# Interface mutations in a minibinder against a Mesorhizobium DUF982 protein

Target, a DUF982 domain-containing protein from Mesorhizobium: MDAEEFGSPIFVKRAPYIVQEIASLADAIDFLSDWPEDQRDLIHQTALQACYDAEDGHKPLSAAHHAFIDFARQVAILEDPISAMQWIAACKKRRA

Starting design, a minibinder of 64 residues: QLSKKEKKELRERKLASIERRLRNLKKNMEWAKAISDQLSEKEKKEIIEYFIRDLKKILKMAEQ

The site on the target includes an acidic helical patch (Asp27, Asp30, Asp34 and Glu55), a pair of strands and their connecting loop (Arg14 to Glu21), and a C-terminal helix carrying Trp87, Cys91, Arg94 and Arg95. Helix 1 of the starting binder runs from the acidic patch to the C-terminal helix, while helix 2 lies against the strands and loop. All structures and binding effects described here are computed, and none is measured.

## The acidic patch and the loop

The R20K+K57G variant is predicted to be about as tight a binder as the starting design, which is retained. Binder Arg20 rests against target Ala26 and forms a salt bridge with Asp30, whereas the lysine pairs with target Asp27. Position 57 only grazes target Asp34 in either form. The binder shifts, losing polar links to target Glu55, Asp30 and Tyr17 while helix 2 gains contact with Pro16, and these changes may offset each other.

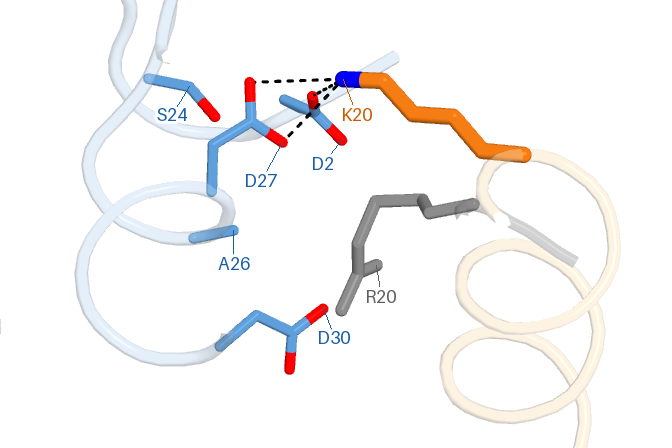
R20K is shown near target Ala26, Asp27 and Asp30, with the old side chain in gray, the new one in orange and target residues in blue. These views use one predicted model apiece and draw its polar contacts as dashes; a bond that most other predictions lack is treated as absent in the text.

The E46F+Y50K variant is expected to bind less avidly than the starting design and is set aside. Binder Tyr50 originally lies against target Ala15 and Ile18, while binder Glu46 has no stable partner. The variant cannot be placed reliably, so its contacts are unknown. A charged lysine plausibly suits that nonpolar surface less well than an aromatic ring.

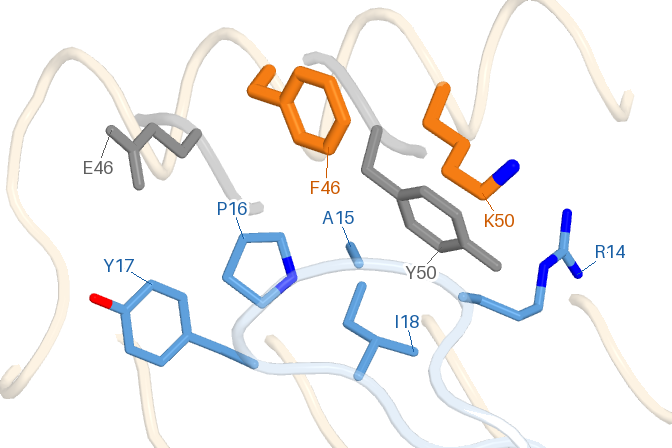
Y50K and E46F are shown with target residues Arg14 through Ile18.

## Helix 1 across the site

For E30D+W31Q versus the starting design, the prediction is far tighter binding, and the variant becomes the best design so far. Binder Trp31 lies against target Trp87, Ala90 and Cys91. The smaller Gln31 keeps contact with Cys91, reaches target Ile18, and hydrogen-bonds to Trp87 and the backbone of Val19. Binder position 30 meanwhile moves its salt bridge from target Arg94 to Arg95. An amide can both donate and accept hydrogen bonds, which may suit the edge of a strand, although this variant does not separate the two mutations.

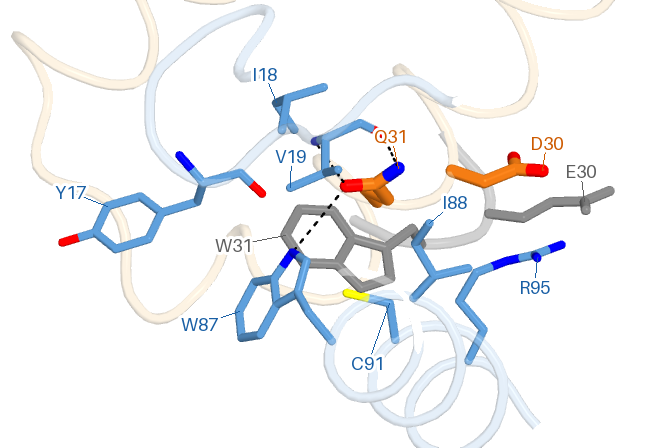
W31Q and E30D are shown with target Ile18, Val19, Trp87, Cys91 and Arg95.

With R21Q+D30E, the result is a looser predicted binder than the best design so far, and neither mutation is kept. Binder Arg21 forms salt bridges with target Asp30 and Asp34, while glutamine only touches Asp30. Binder Glu30 also loses the pairing that aspartate makes with target Arg95. Removing a positive charge from the acidic patch is a plausible cost, even though binder Lys57 now pairs with target Asp34.

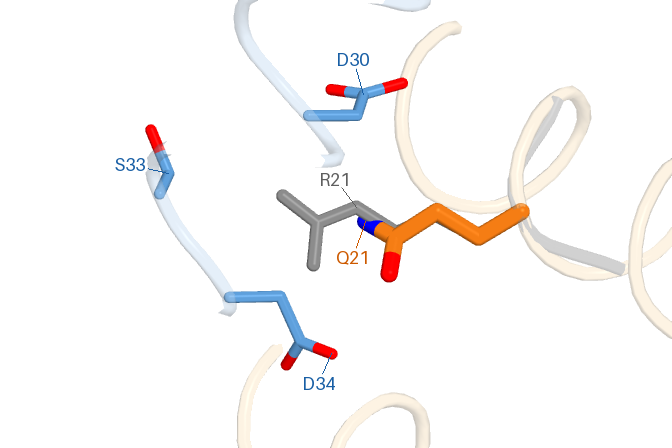
R21Q is shown with target Asp30, Ser33 and Asp34.

The R20F+Y50Q variant is predicted to bind far less avidly than the best design so far and is dropped. Phenylalanine cannot reproduce the salt bridge from binder Arg20 to target Asp30, and Y50Q removes the ring that covers target Ala15. No dependable model of the complex emerges, and either loss could be responsible.

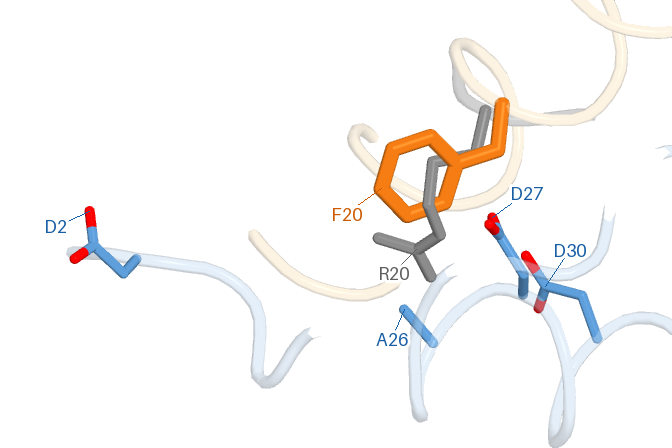
R20F is shown with target Ala26, Asp27 and Asp30.

Against the best design so far, N28Y+I35V has weaker computed binding and is not adopted. Binder Tyr28 preserves the asparagine's contact with target Ile18 and its hydrogen bond to Gln20, and it also reaches Arg14. Shortening binder Ile35 to valine keeps target Trp87 within reach but gives up Tyr17. Nearby, binder Asn24 leaves target Gln20, and binder Gln31 loses its bond to Trp87. The rigid ring may disturb its neighbors, or valine may leave the surface less well filled.

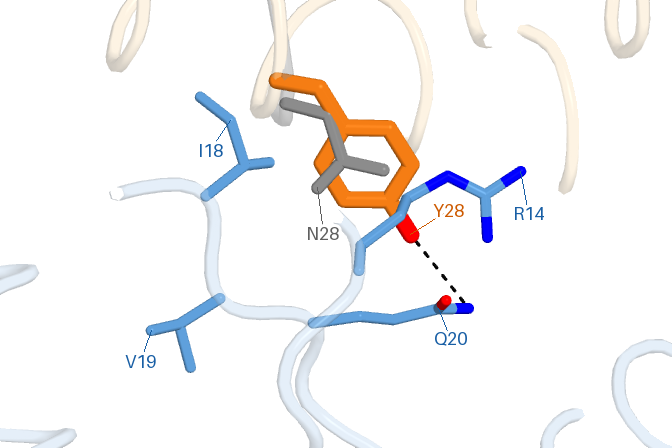
N28Y is shown with target Arg14, Ile18, Val19 and Gln20.

The R20H+R21Y mutations yield a much looser predicted binder than the best design so far, which stays in place. Both binder arginines pair with target Asp30, and Arg21 also pairs with target Asp34. The variant's position on the target is uncertain. Histidine and tyrosine are largely uncharged at neutral pH, so lost attraction to the acidic patch is a likely explanation.

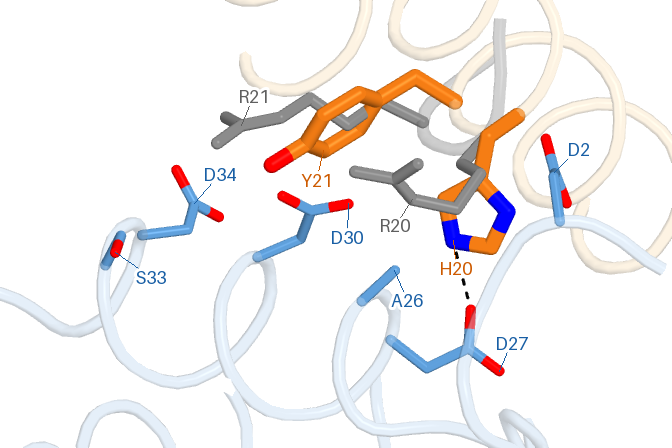
R20H and R21Y are shown with target Ala26, Asp27, Asp30 and Asp34.

## The target's C-terminal helix and nearby loop

The N24H+A34G variant is expected to bind about as well as the best design so far and is not carried forward. Binder His24 stays against target Gln20 and adds a hydrogen bond to Asp27. Binder Gly34 gives up the alanine's packing against target Cys91 and Arg95 but retains the backbone hydrogen bond to Arg94. The bond from binder Gln31 to target Trp87 also disappears, which suggests that it is dispensable.

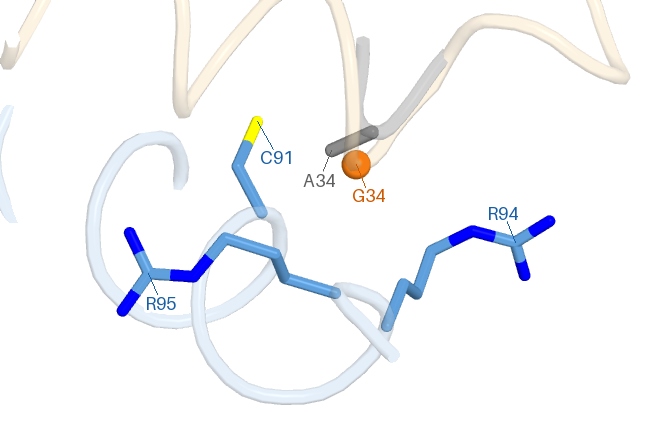
A34G is shown with target Cys91, Arg94 and Arg95.

When D30Q+E43F is compared with the best design so far, modelled binding is about the same, and the design remains unchanged. Binder Gln30 still touches target Arg95 but cannot form a salt bridge. Binder Phe43 keeps the glutamate's contact with target Tyr17 and extends to Pro16. Either the salt bridge contributes little, or the added packing on the loop compensates for it.

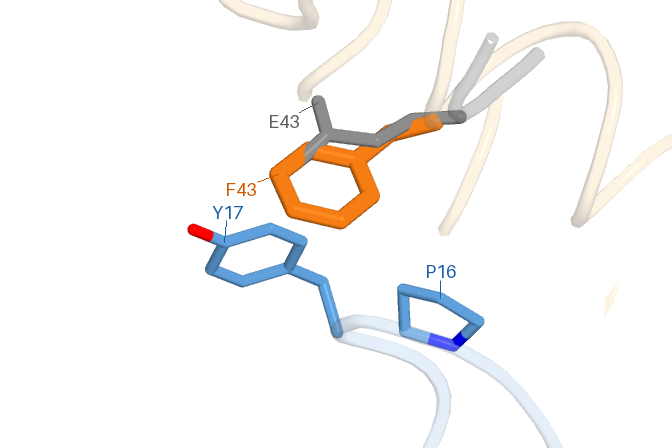
E43F is shown with target Pro16 and Tyr17.

With A34V+E46Y, the binder is predicted to be looser than the best design so far and is discarded. Binder Val34 contacts target Cys91, Arg94 and Arg95 but loses the backbone hydrogen bond to Arg94. Binder Tyr46 finds no stable partner, where glutamate just brushes target Pro16. The branched valine may fit this close approach poorly, and it also favors a helix less than alanine does.

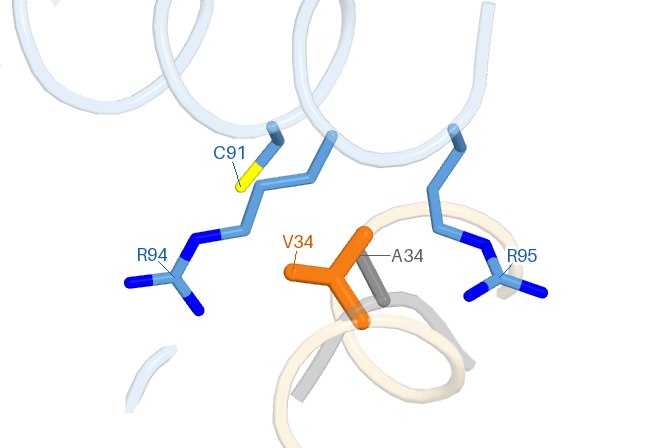
A34V is shown with target Cys91, Arg94 and Arg95.

The D30E+A34G variant is expected to bind about as avidly as the best design so far, which is retained. Binder Glu30 loses the salt bridge to target Arg95, and Gly34 only skims the target's C-terminal helix. New contacts with target Asp27, Pro16 and Arg14 may compensate. The tolerance of D30E here points to R21Q as the likelier cause of the earlier loss. Likewise, valine's shape seems a better explanation at position 34 than the missing hydrogen bond, which is absent here too.

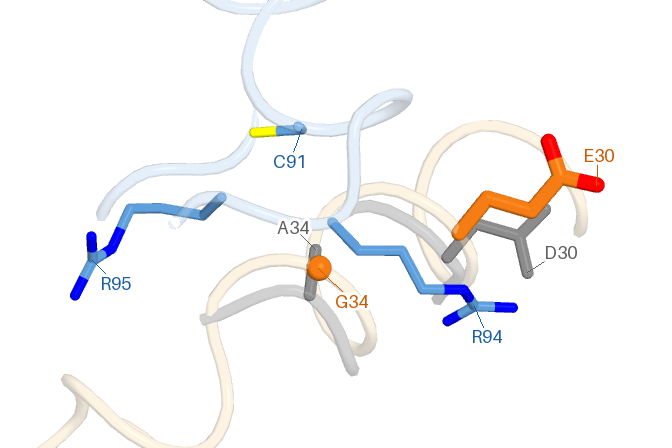
A34G and D30E are shown with target Cys91, Arg94 and Arg95.

## The strands and their flanking helices

For Q31I+Q38G versus the best design so far, predicted binding is far weaker, and the variant is rejected. Isoleucine cannot make the side-chain hydrogen bonds that link binder Gln31 to target Trp87 and the Val19 backbone, and it holds no lasting contact. Binder Asn28 also loses its bond to target Gln20. Position 38 is marginal to target Arg94 before and after, so Q31I is the likelier cause, although glycine could also destabilize the helix.

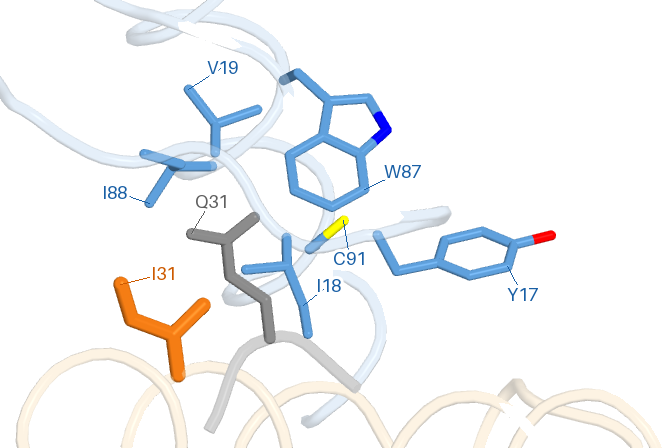
Q31I is shown with target Ile18, Val19, Trp87 and Cys91.

The N28M+Y50F mutations yield a tighter predicted binder than the best design so far, and both are carried forward. Binder Met28 trades the hydrogen bond to target Gln20 for packing across Arg14, Ile18, Val19 and Gln20. Binder Phe50 keeps target Ala15 and adds Arg14. Elsewhere, binder Asn24 gains a hydrogen bond to target Asp27, while Gln31 loses its links to target Ile18 and Trp87 but stays bonded to Val19. Flexible methionine may follow the strands more easily than tyrosine does, but its effect cannot be separated from that of Y50F.

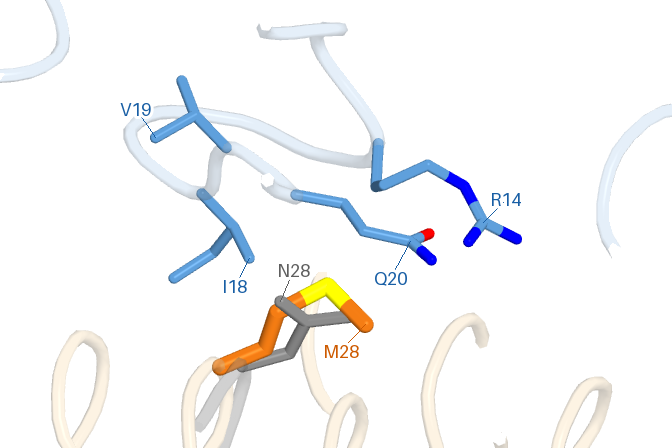
N28M is shown with target Arg14, Ile18, Val19 and Gln20.

The R20P+L39I variant is expected to bind far less avidly than the best design so far and is not kept. Binder Pro20 loses the arginine's contacts with target Ala26 and Asp30, and binder Ser17 and Asn24 lose their hydrogen bonds to the acidic patch. Binder Ile39 meets target Tyr17 just as leucine does. Proline is therefore the probable cause, since it removes a charge and tends to distort a helix.

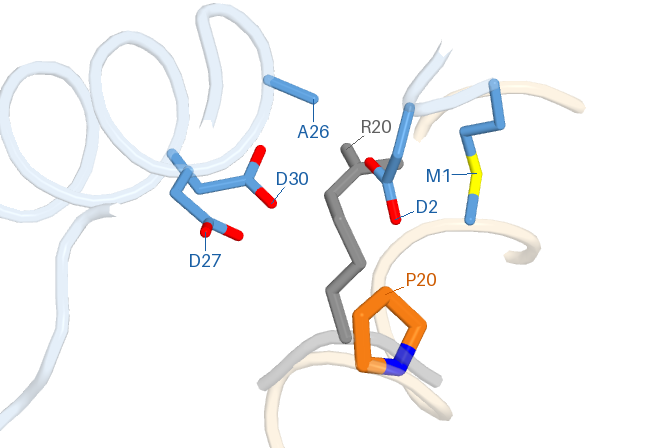
R20P is shown with target Ala26, Asp27 and Asp30.

Set against the best design so far, A34G+M61L has about the same computed binding and does not replace it. Binder Gly34 keeps the backbone hydrogen bond to target Arg94 while losing contact with Cys91 and Arg95. Binder position 61 has no consistent target contact as either residue. The alanine's methyl group again appears to contribute little.

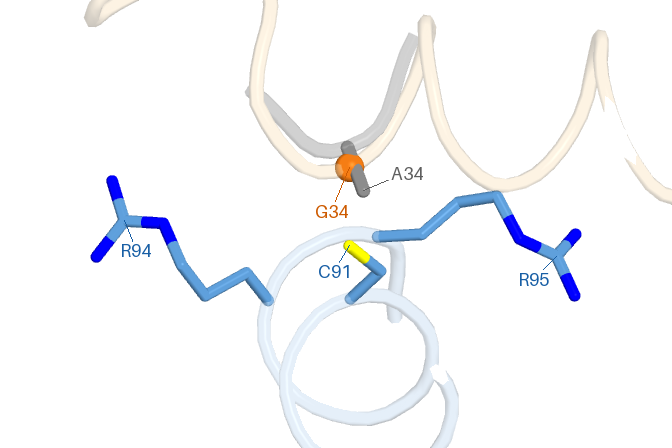
A34G is shown beside target Cys91, Arg94 and Arg95.

With R13Q+Q31I, the result is a much looser predicted binder than the best design so far, and both mutations are dropped. Binder Gln13 lacks the arginine's salt bridge to target Glu55. Binder Ile31 does settle against target Trp87 and Cys91 this time, but the hydrogen bond to the Val19 backbone is gone. Because R20K+K57G loses the Glu55 bridge without a net penalty, the change at position 31 seems the more likely cause.

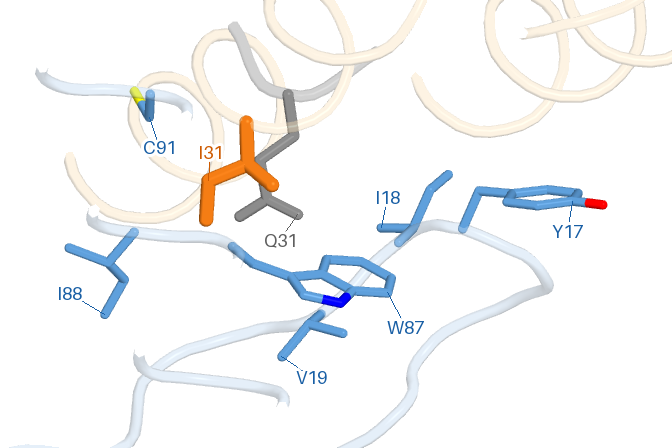
Q31I is shown beside target Ile18, Val19, Trp87 and Cys91.

## The complete interface

The best design overall carries N28M+E30D+W31Q+Y50F and is predicted to bind far more tightly than the starting design, with a confidently modelled interface.

Final sequence: QLSKKEKKELRERKLASIERRLRNLKKMMDQAKAISDQLSEKEKKEIIEFFIRDLKKILKMAEQ

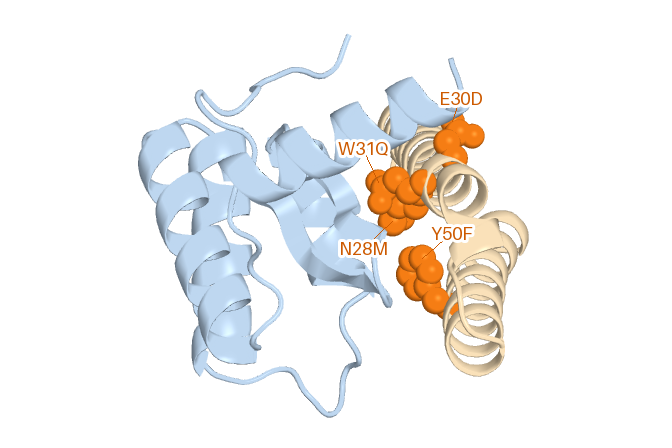
The final complex is shown with the target in pale blue, the binder in pale orange and the side chains that differ from the start as orange spheres.

The predictions favor positive charge at binder positions 20 and 21, facing the target's acidic patch. Arginine serves at both, and lysine appears tolerated at 20. At the target's strands, they favor a glutamine at binder position 31 that can hydrogen-bond to the Val19 backbone, supported by a flexible nonpolar side chain at 28 and an aromatic ring at 50. Binder position 34 is best kept small, as alanine or glycine, while position 30 appears more permissive.

The predictions disfavor uncharged replacements at binder positions 20 and 21, including proline at 20, as well as isoleucine at 31, valine at 34, lysine or glutamine at 50, and tyrosine at 28 combined with valine at 35. Because every variant pairs two mutations, these preferences at individual positions remain inferences.